# Mutating a nanobody against a bacterial DUF2132 protein

The target is a DUF2132 domain-containing protein from bacteria.

Target sequence: MNEEQPKNPLHGITLKAVVEDLVERYGWANLSERIPIRCFELDPSIQSSLKFLRKTPWARKKVERLYVASLRKRQRTARRAALAAEARQAGAAEGQPPTPTEGLE

Starting nanobody, numbered sequentially along the chain: QVQLQESGGGLVQAGGSLRLSCAASGNTSSIHSAGWYRQAPGKERELVAGIGGGGRTYYADSVKGRFTISRDNAKNTVYLQMNSLKPEDTAVYYCAVRVISPGNPARLLSYWGQGTQVTVSS

Modelled complex:
């Protein structure tokens, strides 16, 4: 299996871990706006959320899709940051470009 | 640091109406959601009605069509209009709010009112 691009990003990840990550990352308020369900709006807790999601397949799918999308966004952001850091290192090693002439109005 | 003041409970004949009020004071801008819960003797506390931050409402099946939750943001007050009351609605009613913890949006704080008795006589 190619470990850099897993075909099932949820493999080995519990629903509890998914919900905990989303709550830590988004908070209950933002999470409830993205997925407006009772367990996120009224009595938000990890336990109440798991109880509802385990018996509500459509809601669980929305939660899992959000989690996968958040993972892919994090990977793109980390890759972009790494490329930007390499470009700055390369630019610093070759010298700094000239500053535009000041005083032009 | 939200304080809740409940009012509107009491004794009413079956078929009658009551309006509960829950006035919030303190740091009310952080309130995520609010709701009314009830507990009858010997039973677990249950959600009656709730209202989320975006205004979406939720009702227990036993009260749908009879009870209406609403809020007045200018007064920081949540209401429960209870119509067509039945003896089965007899309980202590509690207002609760959920507040986003300052500095940690993954943590909610809950504040509860002291409860107001609703008694529906047959």
């Amino acid at each position: 299996m190619n470990e850099e691009q897993p075909k099932n990003p949820l493999h080995g990840i519990t629903l509890k871990a998914v919900v905990e990550d989303l709550v830590e990352r988004y908070g209950w308020a933002n999470l409830s706006e993205r997925i407006p369900i009772r367990c996120f709006e009224l009595d938000p807790s990890i336990q109440s959320s798991l109880k509802f999601l385990r018996k509500t397949p459509w809601a669980r799918k929305k939660v899992e899709r959000l989690y996968v999308a958040s993972l892919r966004k994090r990977q793109r952001t980390a890759r972009r940051a790494a490329l930007a850091a390499e470009a700055r290192q390369a630019g610093a090693a070759e010298g700094q470009p000239p500053t535009p002439t000041e005083g032009l109005e | 640091q939200v304080q809740l003041q409940e009012s509107g409970g009491g004794l009413v004949q079956a078929g009658g109406s009551l309006r509960l009020s829950c006035a919030a004071s303190g740091n009310t801008s952080s309130i995520h959601s609010a709701g009314w819960y009830r507990q009858a003797p010997g039973k677990e506390r249950e959600l009656v009605a709730g209202i989320g931050g975006g205004g979406r409402t939720y009702y227990a099946d036993s009260v749908k069509g009879r009870f209406t939750i609403s809020r007045d943001n200018a007064k920081n007050t949540v209401y429960l209009q209870m119509n067509s009351l039945k003896p089965e609605d007899t309980a202590v009613y509690y207002c609760a709010v959920r507040v986003i913890s300052p500095g940690n949006p993954a943590r909610l704080l809950s504040y509860w009112g002291q409860g107001t008795q609703v008694t529906v006589s047959s």

Nothing here is measured in a lab: the structures are computed, and each effect is judged by how a prediction model rates the interface.

## CDR2 near target P36 and L42

Round 1 makes R56K in the nanobody's CDR2, where the arginine rests against target P36. The variant is a poorer predicted binder than the starting design, so R56 stays. The model cannot place it on the target with confidence. Lysine keeps the positive charge, which suggests that arginine's reach or its flat guanidinium group is what suits the proline ring.

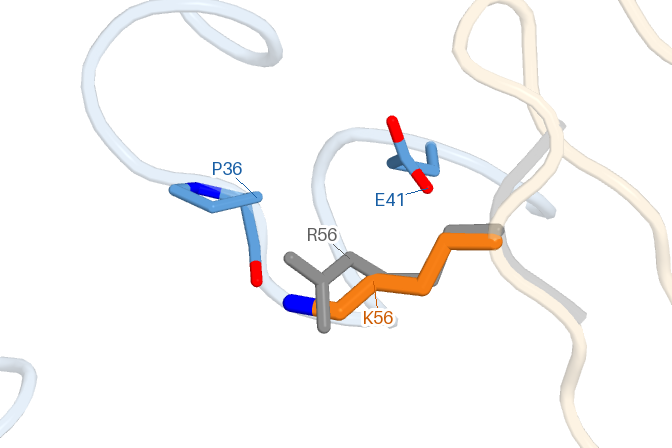
R56K is laid onto the earlier design's pose near target P36 and E41, with the old side chain gray, the new one orange and target residues blue. Only one of the repeated predictions is pictured each time, with dashes for its possible hydrogen bonds; a bond that most other predictions lack is treated as absent in the text.

Round 2 tries I51S, at a CDR2 isoleucine that only grazes target L42. The ranking is about level, and the mutation is not kept. Serine grazes L42 too, while the nanobody's framework residue Y37 gains a hydrogen bond to the L42 backbone. Position 51 probably contributes too little contact for its size or polarity to count.

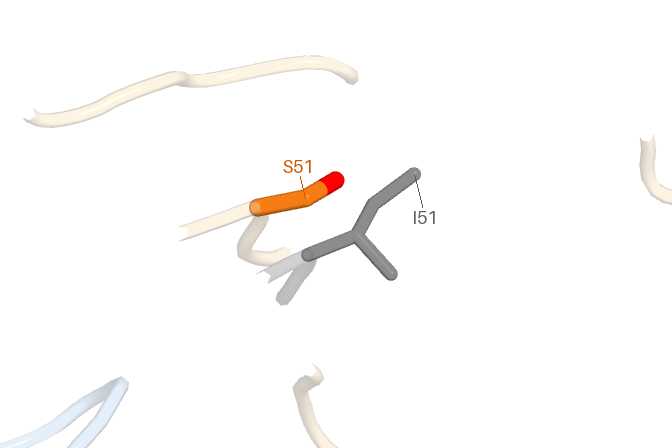
I51S is shown with no target residue close enough to draw.

## CDR3 around target W28 and P44

In round 3, L108R replaces a CDR3 leucine that lies against target W28 and P44. This underperforms the starting design in silico and is dropped. No reliable pose emerges. Tryptophan and proline offer a largely nonpolar surface, which is likely a poor home for a long, charged side chain.

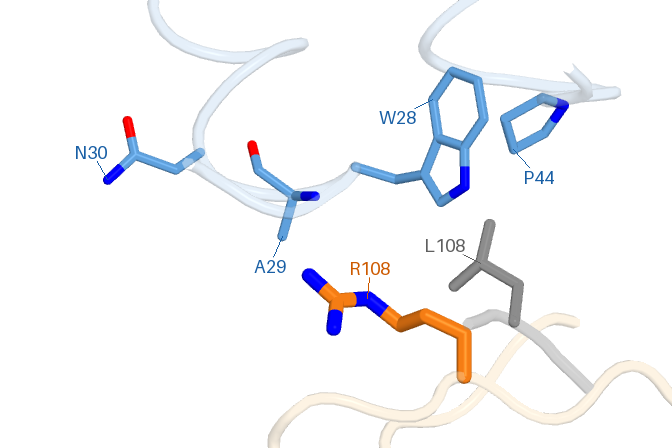
L108R is laid onto the earlier design's pose beside target W28, A29, N30 and P44.

Round 4 makes R98I. This CDR3 arginine forms a salt bridge with target D43 and a hydrogen bond to the backbone of target L42. The variant ranks higher and becomes the best design so far. Isoleucine gives up both polar contacts and settles against target P44, and the nanobody's Y37 loses its hydrogen bond to D43. Nonpolar contact may compensate here, since exposed polar bonds compete with water and are often worth less than they appear.

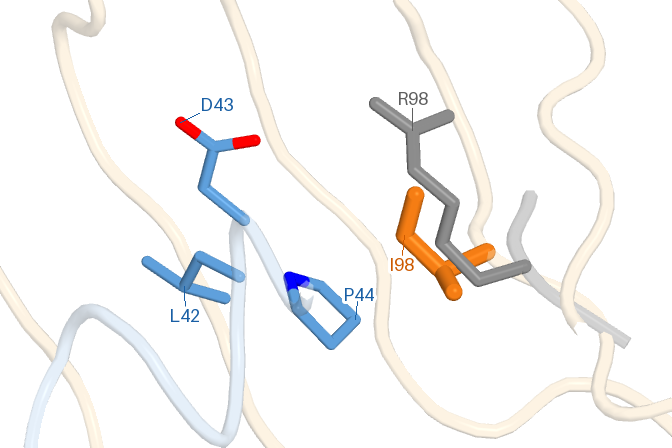
R98I is shown with target L42, D43 and P44.

Round 5 adds L108V, shortening the leucine that meets target W28 and P44. It outperforms the best design so far in silico, and R98I+L108V goes forward. Valine keeps both partners, while nanobody P105 and A106 lose their packing against target G27 and V23, respectively. Together with the arginine result, this suggests that the site prefers a compact nonpolar residue, although the contacts alone do not explain the gain.

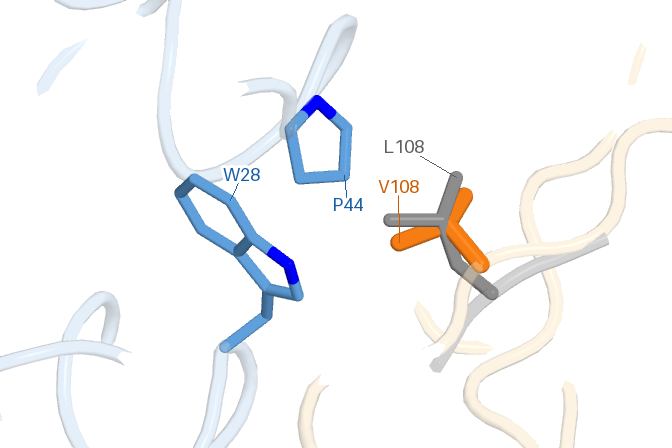
L108V is shown with target W28 and P44.

## CDR1 and CDR2 along target F40 to L42

Round 6 tests H32N in CDR1. The histidine touches target A29 and E41 and hydrogen-bonds to the backbone of target F40 and E41. The mutation is predicted to be very harmful, so H32 remains. The model finds no convincing arrangement for the complex. Asparagine can also make hydrogen bonds, but it is shorter and has no ring, so it may be unable to span the same partners.

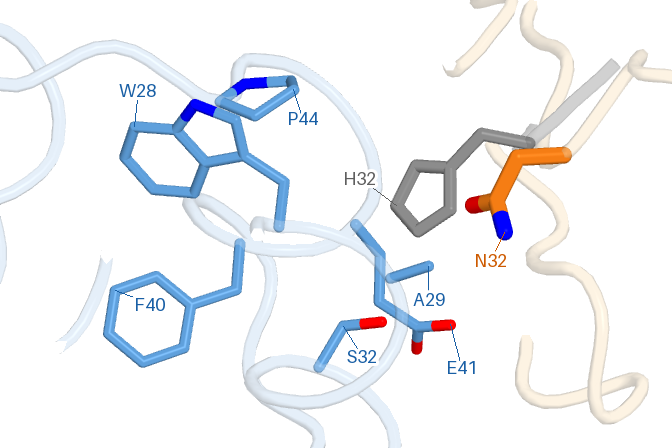
H32N is laid onto the earlier design's pose among target W28, A29, S32, F40, E41 and P44.

Next door, round 7 makes S33P, at a serine that hydrogen-bonds to the backbone of target E41. The variant ranks far lower and is discarded. Its placement on the target is uncertain. Proline has no hydrogen bond donor and restricts the backbone, so it could both remove the bond and distort CDR1.

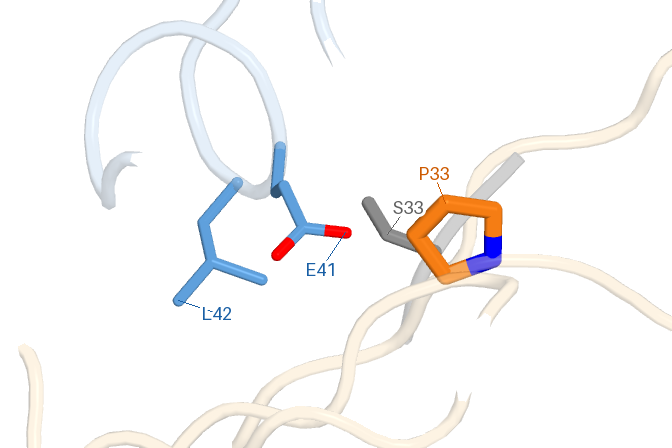
S33P is laid onto the earlier design's pose next to target E41 and L42.

Round 8 introduces G52S, where a CDR2 glycine makes only glancing contact with target E41. Predicted binding is essentially unchanged, and the glycine stays. The serine presses against E41 and hydrogen-bonds to it. That bond may merely repay the cost of taking water away from the glutamate.

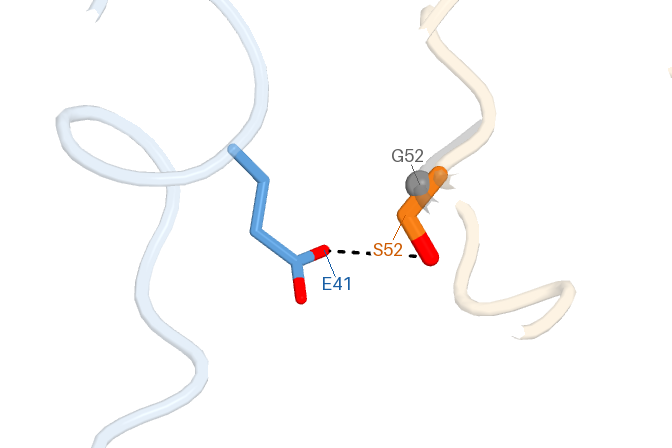
G52S is shown with target E41.

In round 9, G53R changes the neighbouring glycine, which also just brushes target E41. The mutation is predicted to be harmless, but brings no gain and is left out. Arginine makes the same faint contact and forms no salt bridge. It presumably stays mostly in solvent, despite the opposite charge nearby.

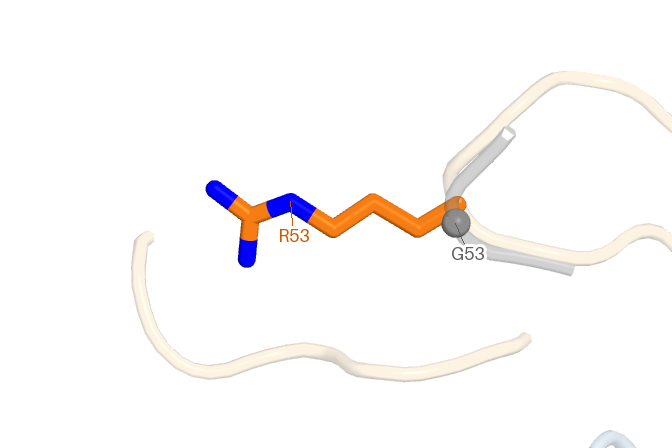
G53R is shown with no target residue within drawing range.

Round 10 makes A34M, at a CDR1 alanine in marginal contact with target L42. The result is a better predicted binder, making A34M+R98I+L108V the best design so far. Methionine's contact with L42 is just as marginal, so the interface contacts do not account for the improvement. The larger side chain might fill space within the nanobody and steady CDR1, but that is conjecture.

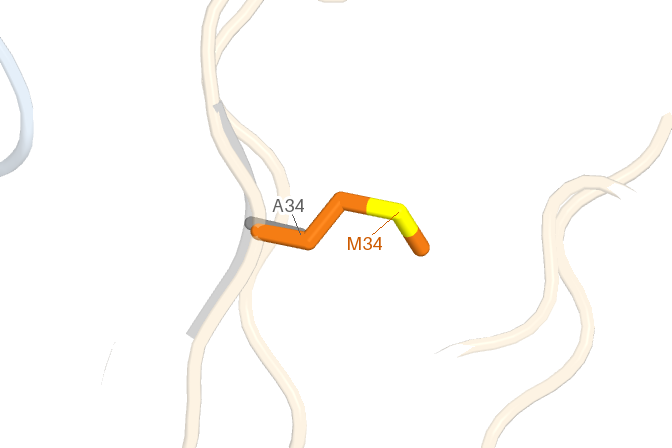
A34M is shown with no target residue near enough to include.

## CDR3 and CDR1 around target W28 and E41 to P44

Round 11 tries L109T, at a CDR3 leucine with no consistent target contact. The variant ranks alongside the best design so far and is not adopted. Threonine finds no steady partner either, though nanobody I100 picks up contact with target A29. Position 109 seems to lie outside the working interface.

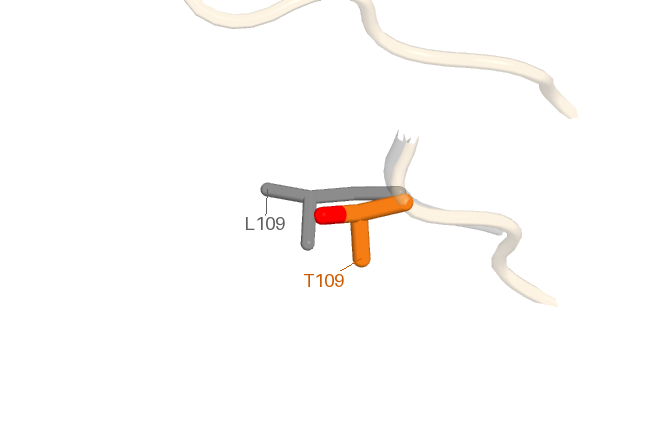
L109T is shown with no target residue close enough to draw.

Round 12 makes S33E, replacing the CDR1 serine that bonds to the backbone of target E41. It underperforms by a wide margin in silico, and S33 is retained. There is no trustworthy pose to inspect. Glutamate cannot donate serine's hydrogen bond, and it would bring negative charge near target E41 and D43. Since proline also fares badly, the simplest reading is that this position needs a small hydrogen bond donor.

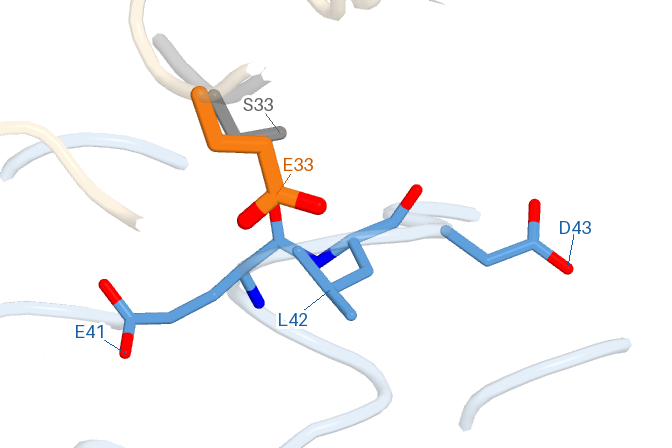
S33E is laid onto the earlier design's pose beside target E41, L42 and D43.

Round 13 applies I98R, restoring the original arginine where isoleucine sits against target P44. The ranking hardly moves, and I98 is carried on. Arginine recovers its hydrogen bond to the backbone of target L42, but not the salt bridge with D43. Isoleucine's advantage in round 4 therefore appears to depend on context: with M34 and V108 in the nanobody, either residue serves about equally well.

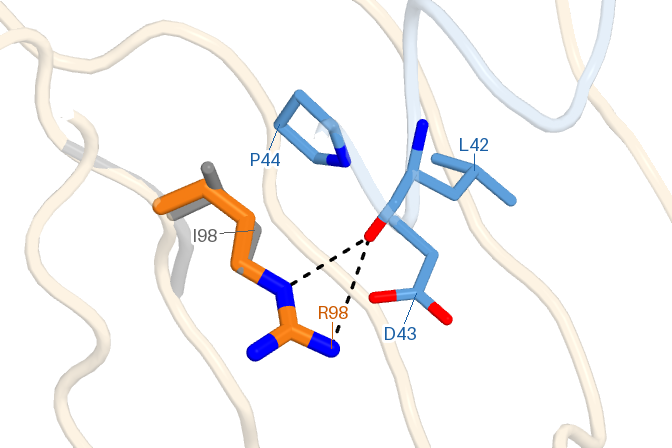
I98R is shown with target L42, D43 and P44.

In round 14, P105G replaces a CDR3 proline whose backbone hydrogen-bonds to the backbone of target W28. The predicted effect is neutral, so the proline stays. Glycine preserves that bond, while nanobody Y58 loses its hydrogen bond to the backbone of target P36. A contact made through the main chain plausibly has little need for the proline ring.

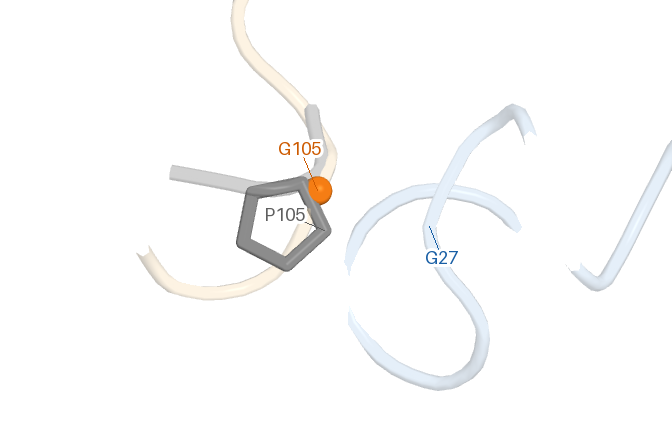
P105G is shown with target G27.

## The loops facing target P36, L42 and the W28 helix

Round 15 makes R56G, removing the CDR2 side chain that leans on target P36. This is a much poorer predicted binder and is set aside. The model cannot settle on a binding pose. With lysine also unfavorable, the likely lesson is that arginine's particular shape matters against P36. Glycine offers no substitute surface and may loosen the loop as well.

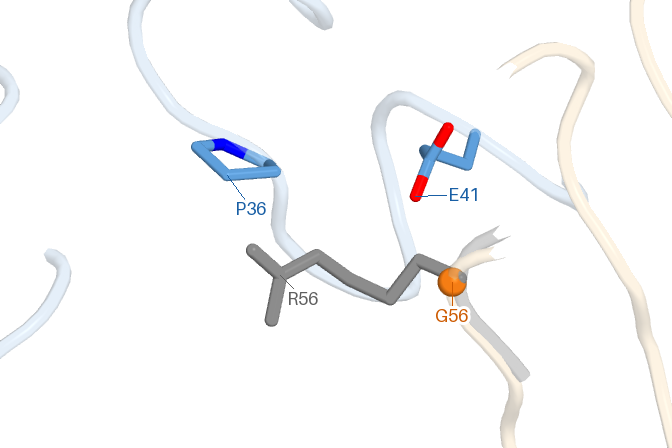
R56G is laid onto the earlier design's pose near target P36 and E41.

Round 16 tests H32Y. In the best design so far, this histidine contacts target E41 and bonds to the backbone of F40 and E41. The variant ranks lower, and histidine is kept. Tyrosine lies against target A29 and E41 and hydrogen-bonds to target S32, but the bonds to the F40 and E41 backbone are gone.

Elsewhere, nanobody Y37 gains a bond to the backbone of target L42, and nanobody I100 reaches target A29. Nanobody Y58 loses its bond to the backbone of target P36, and nanobody Y59 loses its backbone bond to target R38. The larger ring may shift the whole binder. Neither it nor the smaller asparagine seems able to reproduce histidine's bonding geometry.

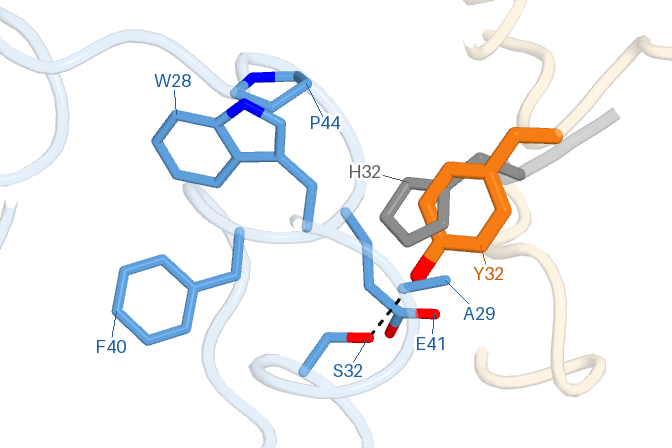
H32Y is shown among target W28, A29, S32, F40, E41 and P44.

Round 17 makes I51V, trimming the CDR2 isoleucine that skims target L42. The two designs perform about equally in silico, and I51 stays. Valine skims L42 in the same way. As with serine, the interface appears indifferent to a smaller residue here.

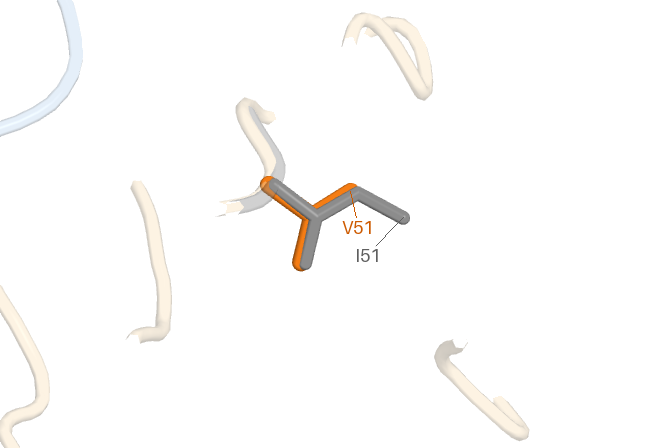
I51V is shown with no target residue within drawing range.

Round 18 tries I100M, at a CDR3 isoleucine nestled against target W28. The mutation is predicted to be harmful and is not kept. Methionine makes only slight contact with target W28 and A29. Both side chains are nonpolar, so shape is the probable cause: branched isoleucine may hold against the tryptophan ring better than a flexible, unbranched chain.

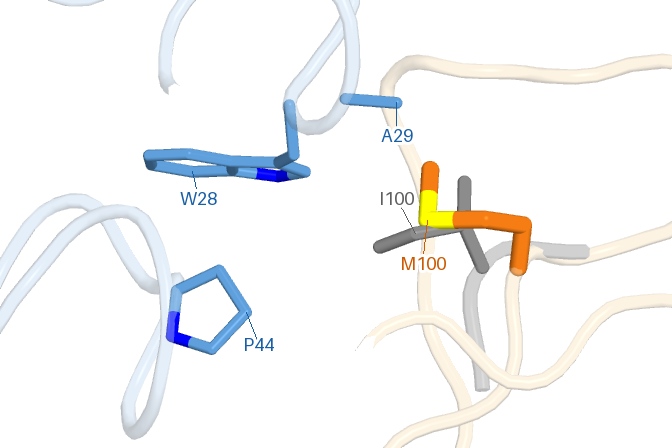
I100M is shown with target W28, A29 and P44.

## The whole interface

The overall best design is A34M+R98I+L108V. It ranks far higher than the starting nanobody, and its interface is predicted with moderate confidence.

Final sequence: QVQLQESGGGLVQAGGSLRLSCAASGNTSSIHSMGWYRQAPGKERELVAGIGGGGRTYYADSVKGRFTISRDNAKNTVYLQMNSLKPEDTAVYYCAVIVISPGNPARVLSYWGQGTQVTVSS

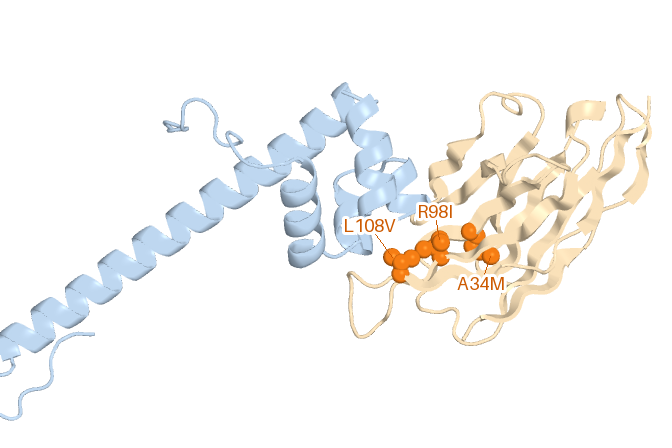
The whole final complex shows the target in pale blue and the nanobody in pale orange, with the side chains changed by A34M+R98I+L108V as orange spheres.

Along the target's F40 and E41 backbone, the predictions favor precisely sized hydrogen-bonding residues in CDR1: histidine at 32 and serine at 33. In CDR2 they favor arginine at 56, against target P36. Nanobody Y58 spans target P36, I37, R38, E41 and L42, supported by nanobody Y59 and framework L47. These three are never mutated, so their importance is inferred from the modelled contacts alone.

Over target W28 and P44, the predictions favor compact, branched, nonpolar side chains in CDR3, with isoleucine at 100 and valine at 108. Isoleucine also suits position 98, although arginine does about as well in the final background. Nanobody residues 105 and 106 hold W28 through their backbones, and glycine is tolerated at 105. Methionine is favored at nanobody position 34 for reasons the contacts do not reveal, while the substitutions tried at 51, 52, 53 and 109 make little difference.

The nanobody changes that the predictions advise against are asparagine or tyrosine at 32, proline or glutamate at 33, lysine or glycine at 56, methionine at 100 and arginine at 108. Keeping the same charge or hydrophobicity is not always enough, because predicted binding at these positions also appears to depend on side-chain shape.